# Exploring substitutions in a nanobody against a Nif11 domain/cupin domain protein

The target is a Nif11 domain/cupin domain protein, possibly just one domain of it. Its binding site spans strands and loops that offer aromatic rings, charged side chains and exposed backbone.

Target sequence: MTANFFTDFPTDAQNGASETFETVVAQPNVRIERIISTGQSSPPNFWYCQAQSEWVMVVQGCAGLQFDEQDDVLILRTGDFVNIPAQRKHRVAWTDSSGPTIWLAVHYGNIEKKGVF

Starting nanobody: QVQLQESGGGLVQAGGSLRLSCTTSGFTDDRVVLSWFRQAPGEEREFVGAIIRSGGSTYYADSVKGRFTISRDNAKNTFYLQMNSLKTEDTAVYYCAALEGRRFAVVDPSAYNYWGQGTQVTVSS

The two are predicted to dock like this:
């Protein structure tokens, strides 16, 4: 089965208020996603934190990624990638509003089973 | 199945305080944003505030900043809205909501996967 990251965008991917997330692979210890951003950003000082590590690459476009307790915004251009360690607080400071940014995100690592209440 | 259930709504005088709770269950992704929205009669749902379930980062609408506080107790699978210095304009049905597996559009109710049934908060003058 063959697919292409640059094709078959959902109908609302280019003008939505939020990013488009599409799961490519989902297993207990790994999730691979295509993300399409069109100018969205995280709210100021709203830090995401997750149990799995996230290796993420900008396949097309441009975005700014910021880690908690660092003032610098890391600029990611086409081909740039970064590994976000598990529990590392981060946010997306901006995404290019002049065209789509396509991300390949790989979430990996064991998730500790949570209690059900 | 993800389930959310609000409690703690009621009648309170202006200047008073009220604490809402939202009990959650059934998440399978640790990327969860927990949020409060409110809806006054004849209005659209309005974002109140959000908390990242893991890590505890919060974000508030300007209209409630400094008066409302969101917290969570992950051991109890519950998050809270502490409302202080209440105004008659805060009268609304309050909803808890959850965004699972996403990272933006925190203020957009159409982005949220799961919703509670709502609890009425009435602030009298």
């Amino acid at each position: 089965m063959t697919a292409n990251f640059f094709t078959d965008f959902p109908t609302d991917a280019q003008n939505g208020a939020s990013e488009t997330f599409e799961t490519v692979v989902a297993q207990p210890n790994v999730r691979i996603e295509r993300i399409i951003s069109t100018g969205q950003s995280s709210p100021p000082n709203f830090w995401y934190c997750q149990a799995q590590s996230e290796w993420v690459m900008v396949v097309q476009g441009c975005a700014g990624l910021q880690f908690d307790e660092q003032d610098d915004v890391l600029i990611l251009r086409t081909g740039d990638f970064v590994n976000i360690p598990a529990q590392r607080k981060h946010r997306v400071a901006w995404t290019d509003s002049s065209g789509p940014t396509i991300w390949l995100a790989v979430h990996y690592g064991n998730i500790e089973k949570k209690g059900v209440f | 199945q993800v389930q959310l259930q609000e409690s703690g709504g009621g009648l309170v005088q202006a200047g008073g305080s009220l604490r809402l709770s939202c009990t959650t269950s059934g998440f399978t992704d640790d990327r969860v944003v927990l949020s409060w929205f409110r809806q006054a009669p004849g209005e659209e749902r309005e974002f109140v505030g959000a908390i990242i379930r893991s890590g505890g980062s919060t974000y508030y609408a300007d209209s409630v900043k400094g008066r409302f506080t969101i917290s969570r107790d992950n051991a109890k699978n519950t998050f809270y809205l502490q409302m202080n210095s209440l105004k008659t304009e805060d009268t609304a049905v309050y909803y808890c909501a959850a965004l699972e597996g996403r990272r933006f559009a925190v203020v957009d109710p159409s982005a949220y996967n799961y919703w509670g049934q709502g609890t009425q908060v009435t602030v009298s003058s």

Each mutant is built from and compared with the working design, the best sequence so far. All structures and outcomes here are computed, and none has been measured.

## Glycine 55 to serine

Serine adds a small hydroxyl-bearing side chain in the binder's CDR2 loop, where Gly55 only grazes target Cys49 and Lys89. By the model, this mutant is far more likely to bind, and it becomes the working design. Ser55 hydrogen-bonds to the backbone of target Trp47, probably anchoring the loop.

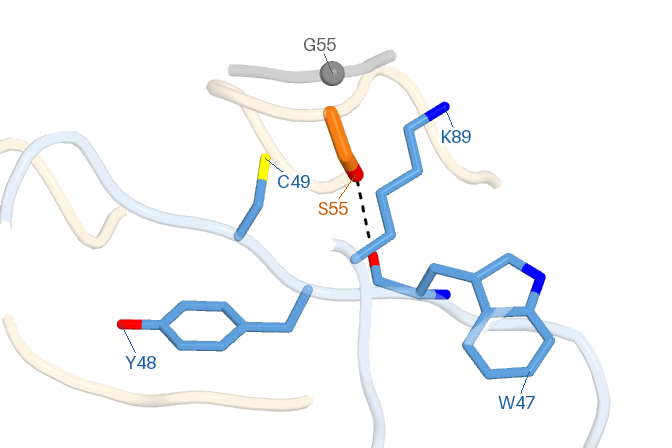
Glycine 55 to serine, with the old residue gray, the new one orange, and target Trp47, Tyr48, Cys49 and Lys89 blue. In every panel, a dashed line is a polar contact in that particular model; a bond that most other predictions lack is treated as absent in the text.

## Serine 55 to glycine, alanine 105 to proline, valine 106 to lysine

Before these substitutions, binder Ser55 bonds to target Trp47, Ala105 touches target Phe46, and Val106 meets target Ala17 and Ser18. The combination is expected to help and is carried forward.

Gly55 now hydrogen-bonds to target Cys49, backbone to backbone, so either small residue can apparently anchor this position. Pro105 rests against target Pro43 and Phe46, while Lys106 bonds to the backbone of target Ala17. Proline may also stiffen CDR3, but no single substitution can be credited.

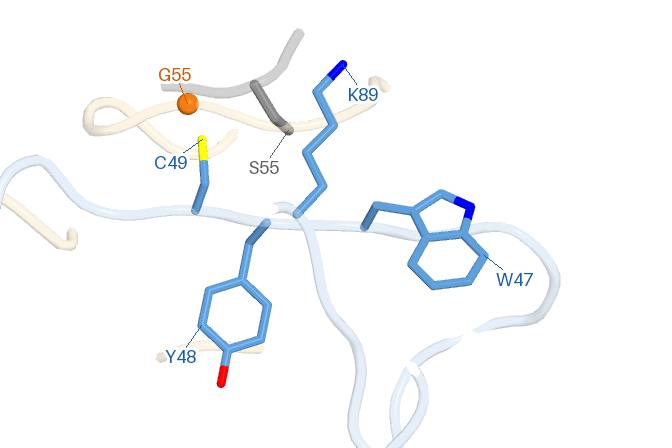
Serine 55 to glycine, beside target Trp47 and Cys49.

## Aspartate 29 to serine

Binder Asp29 forms a salt bridge with target Arg31. Replacing it with neutral serine is predicted to be very damaging, so aspartate stays. The mutant cannot be placed reliably, though losing the charge pair is a plausible cause.

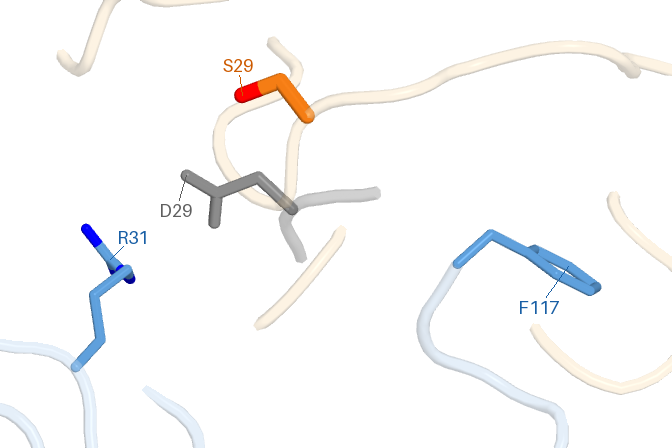
Aspartate 29 to serine, near target Arg31 and Phe117.

## Arginine 53 to tryptophan

Binder Arg53 lies against target Phe117, close to the like charge of target Lys113. Tryptophan is expected to hurt badly and is set aside. It finds no stable contact, and binder Ser54 and Gly55 lose their bonds to target Cys49. The rigid ring may unsettle CDR2, outweighing any relief from repulsion.

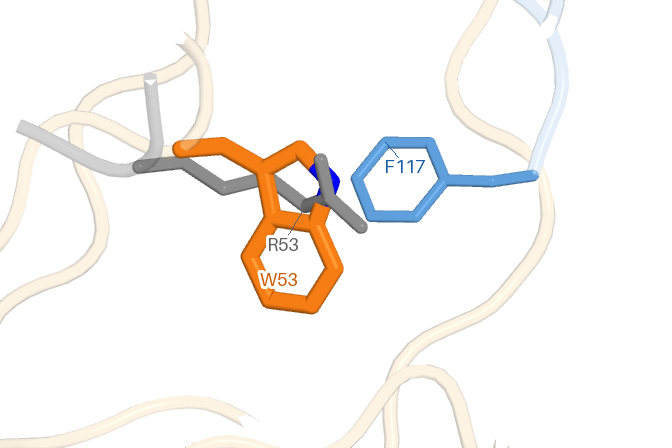
Arginine 53 to tryptophan, with target Phe117.

## Aspartate 29 to serine, arginine 53 to tryptophan

This pairing replaces the binder's partners for target Arg31 and Phe117 at once. The model makes binding far less likely, and neither substitution is kept. Both new residues lack steady contacts. Binder Asp30 takes over the salt bridge, which apparently cannot offset losses that include its own contact with target Phe117.

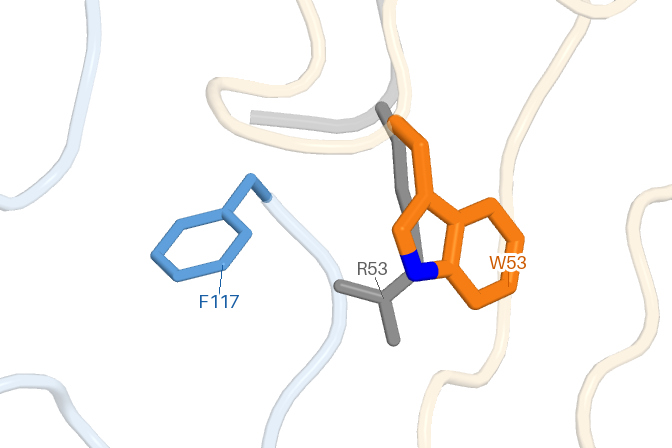
Arginine 53 to tryptophan in the double mutant, with target Phe117.

## Arginine 102 to glutamate

In CDR3, binder Arg102 leans on target Phe21. Reversing its charge is predicted to be highly damaging, so the working design stands. Glu102 hydrogen-bonds to target Ser18, but the nanobody shifts, and its Phe27 and Asp30 lose hold of target Phe117. One new bond seems a poor trade for that rearrangement.

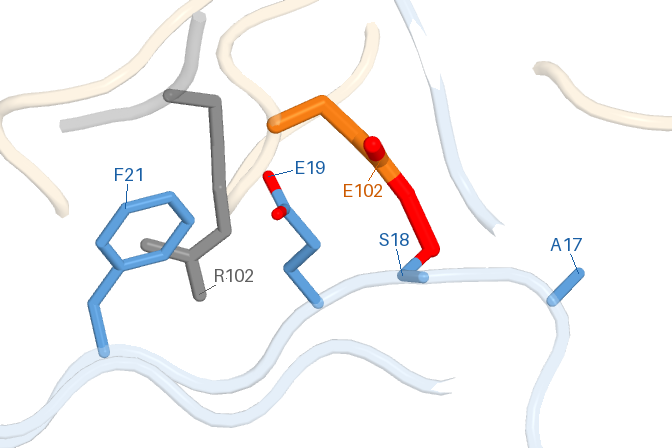
Arginine 102 to glutamate, near target Ser18, Glu19 and Phe21.

## Arginine 53 to tyrosine, glycine 56 to alanine, arginine 103 to histidine

Binder Arg53 touches target Phe117, and Gly56 skims the target around Trp47. Binder Arg103 pairs with target Glu19 while contacting target Phe21, Ile35, Tyr48 and Val92. Replacing all three is expected to hurt severely, and the mutant is dropped. No dependable pose emerges. Histidine, shorter and mostly neutral, probably cannot reproduce the salt bridge, although the other substitutions may contribute.

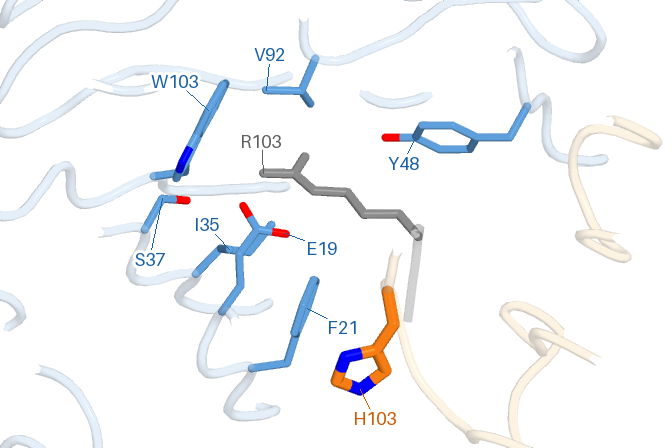
Arginine 103 to histidine, overlaid on the earlier pose, with target Glu19, Phe21 and Tyr48.

## Serine 54 to tryptophan, glycine 55 to arginine, proline 105 to tyrosine

Binder Ser54 and Gly55 bond to the backbone of target Cys49, and Pro105 sits against target Pro43 and Phe46. With all three enlarged, the nanobody is much less likely to bind, by the model, so the smaller residues remain. Its placement is uncertain, but crowding against the target backbone is a reasonable guess at the cause.

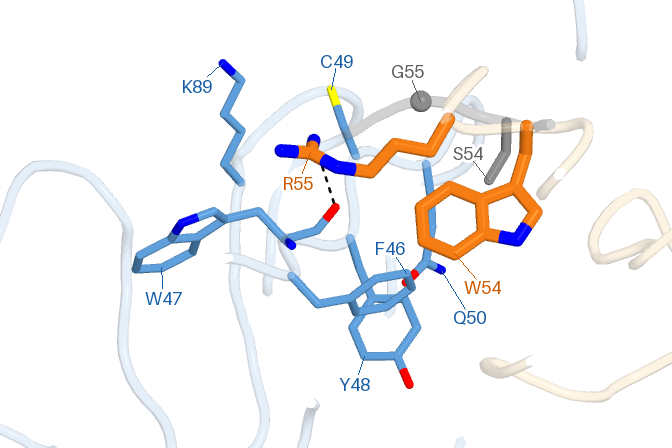
Glycine 55 to arginine and serine 54 to tryptophan, near target Trp47, Cys49 and Gln50.

## Phenylalanine 27 to tyrosine, serine 57 to threonine

Binder Phe27 holds target Phe117 through packing and a backbone hydrogen bond, while Ser57 bonds to the target backbone at Asn45 and Trp47. The substitutions add a hydroxyl and a methyl group, respectively. Together they are predicted to be strongly damaging and are discarded. Without a trustworthy pose, contacts cannot explain why.

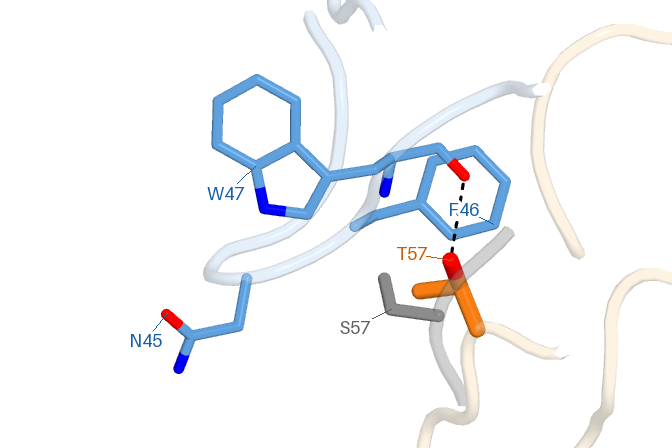
Serine 57 to threonine, beside target Asn45, Phe46 and Trp47.

## Glycine 55 to methionine, tyrosine 59 to methionine, arginine 103 to isoleucine

Hydrophobic side chains replace binder Gly55, bonded to target Cys49; Tyr59, resting on target Pro43 and Phe46; and Arg103, paired with target Glu19. The set is expected to hurt greatly and is not adopted. The model settles on no clear complex. Isoleucine's lack of charge and the added bulk at position 55 are both possible causes.

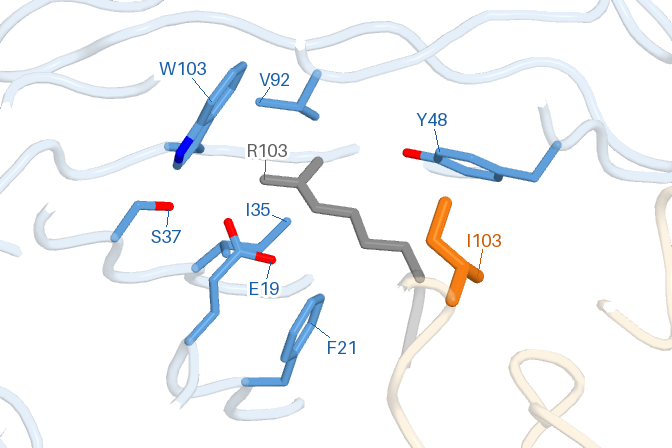
Arginine 103 to isoleucine, overlaid on the earlier pose, with target Glu19, Ile35 and Tyr48.

## Phenylalanine 27 to asparagine, isoleucine 52 to leucine

Binder Phe27 contacts target Phe117, and Ile52 fits against target Phe46 and Tyr48. The model rates this mutant far less likely to bind, leaving the working design unchanged. Its pose is unresolved, but removing a ring and moving a side-chain branch could each spoil packing against these aromatics.

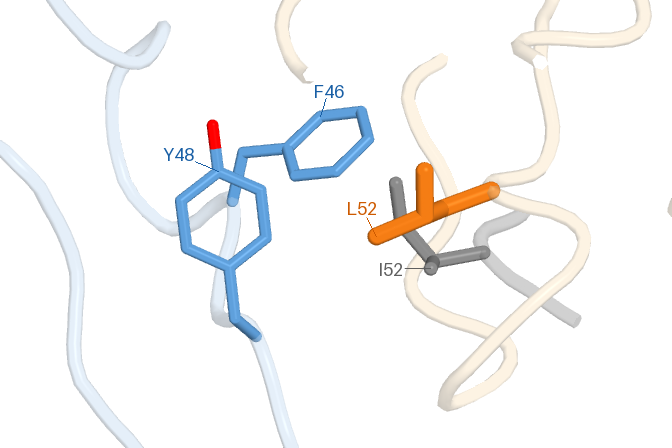
Isoleucine 52 to leucine, with target Phe46 and Tyr48.

## Tyrosine 59 to leucine, glycine 101 to threonine

Binder Tyr59 covers target Pro43 and Phe46, whereas Gly101 hardly reaches target Phe21. The two substitutions are predicted to be advantageous and enter the working design.

Leu59 keeps both contacts, suggesting that this nonpolar patch does not require an aromatic partner. Thr101 now packs against target Phe21, and binder Arg31 regains a hydrogen bond to target His107. A closer fit may explain the gain, though the two contributions cannot be separated.

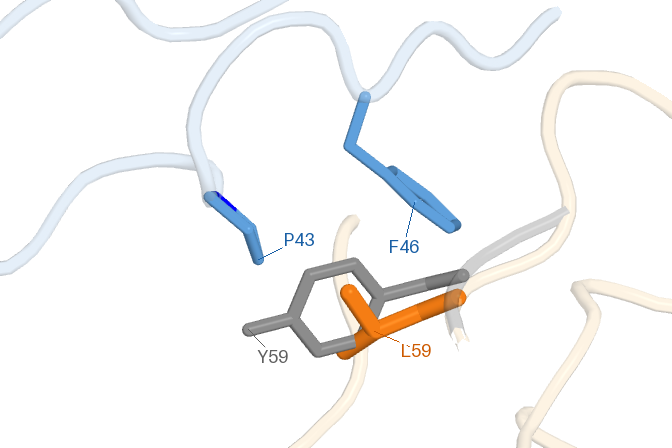
Tyrosine 59 to leucine, with target Pro43 and Phe46.

## Phenylalanine 27 to arginine

A flexible, charged side chain replaces binder Phe27, which lies against target Phe117. This is expected to hurt substantially, so phenylalanine stays. No reliable pose is found. Since arginine retains the backbone atoms needed for hydrogen bonding, the ring itself probably matters, either for packing or for shaping CDR1.

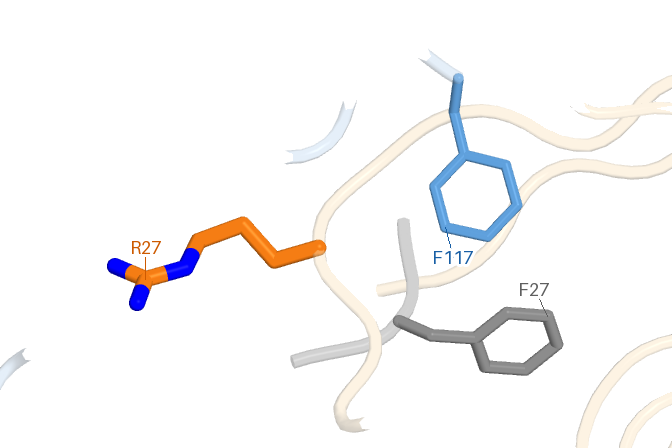
Phenylalanine 27 to arginine, with target Phe117.

## Threonine 58 to glutamine

Binder Thr58 only brushes target Phe46. Glutamine is predicted to be tolerated, with essentially no change, and the working design keeps threonine. Gln58 makes equally scant contact, which likely explains the indifference.

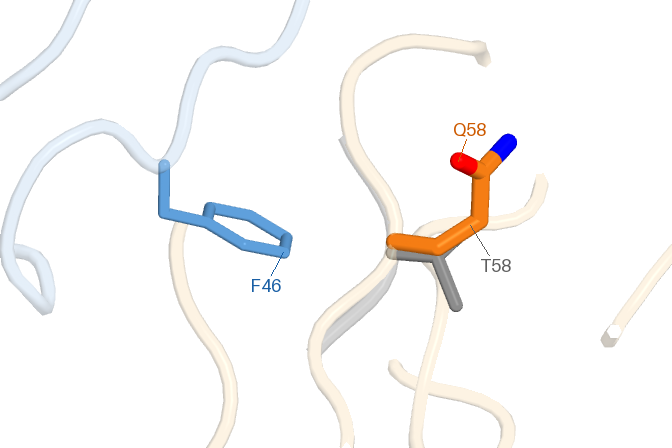
Threonine 58 to glutamine, near target Phe46.

## Isoleucine 52 to tyrosine, glycine 56 to leucine, phenylalanine 104 to asparagine

Binder Ile52 meets target Phe46 and Tyr48, and Gly56 lies near target Trp47. Binder Phe104 nestles among target Glu19, Gln40 through Pro43, Phe46 and Val92. By the model, binding becomes much less likely, and the mutant is left behind. It has no convincing pose, but asparagine probably cannot fill the ring's space, and the larger residues may crowd CDR2.

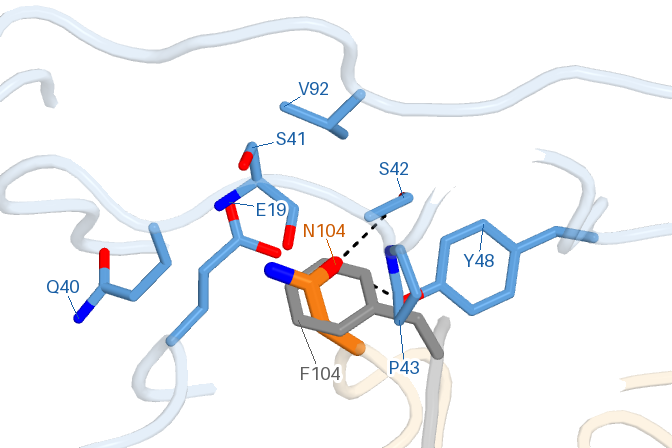
Phenylalanine 104 to asparagine, among target Gln40, Ser41, Ser42, Pro43 and Val92.

## Arginine 53 to tryptophan, threonine 101 to glycine, arginine 102 to glycine

Binder Arg53 contacts target Phe117, while Thr101 and Arg102 both press on target Phe21. These substitutions are predicted to be severely damaging and are not retained. Trp53 does touch target Phe117 here, but the glycines scarcely reach target Phe21, and binder Ser54 loses its bond to target Cys49. Lost packing, a looser CDR3 and a disturbed CDR2 may all contribute.

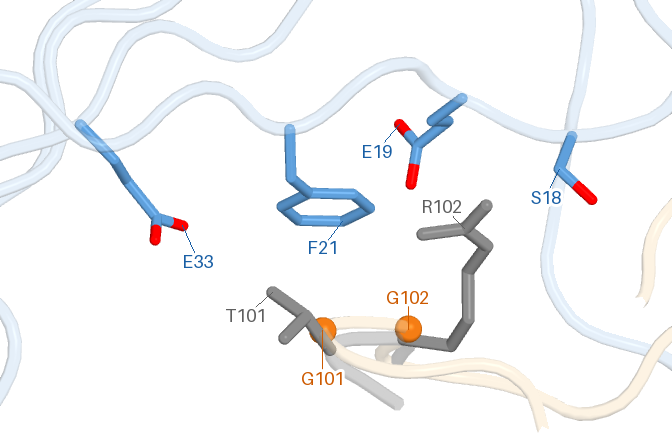
Arginine 102 to glycine and threonine 101 to glycine, near target Glu19, Phe21 and Glu33.

## What the predictions favor

The best design overall carries tyrosine 59 to leucine, glycine 101 to threonine, alanine 105 to proline and valine 106 to lysine, with position 55 back at glycine. It is far more likely to bind than the start, by the model, and its interface is confidently predicted.

Final nanobody: QVQLQESGGGLVQAGGSLRLSCTTSGFTDDRVVLSWFRQAPGEEREFVGAIIRSGGSTLYADSVKGRFTISRDNAKNTFYLQMNSLKTEDTAVYYCAALETRRFPKVDPSAYNYWGQGTQVTVSS

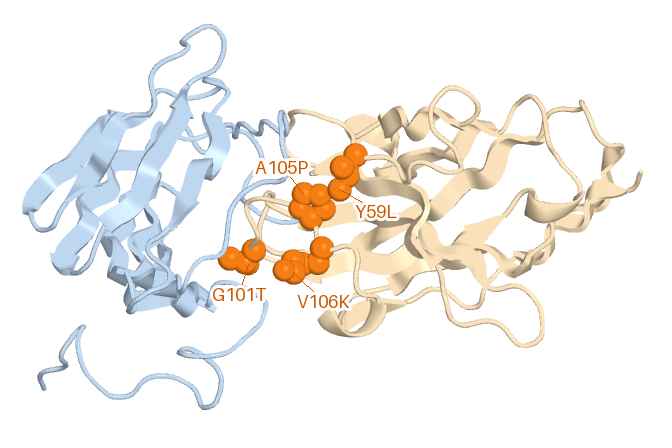
The final complex, with the target pale blue, the binder pale orange and side chains that differ from the start as orange spheres.

In the binder's CDR3, the predictions favor a long, positive Arg103 beside target Glu19 and an aromatic Phe104, which together make the broadest contacts. Positions 101 and 102 appear to need side chains that reach target Phe21. Nonpolar Leu59 and Pro105 suit the target's Pro43 and Phe46 patch, while Lys106 bonds to its backbone.

In CDR2, they favor small residues at 54, 55 and 57 that hydrogen-bond to the target backbone, supported by hydrophobic Ile52 and by Arg53. In CDR1, they favor Phe27 against target Phe117, with binder Arg31 paired to target Glu33. Binder Asp29 also seems worth keeping, although its salt bridge is absent from the final model.

The predictions argue against arginine at binder position 27, serine at 29, tryptophan at 53 and glutamate at 102. Enlarging positions 54 to 57 or replacing Arg103 or Phe104 also looks risky, though that evidence comes from combined substitutions, and serine can suit position 55.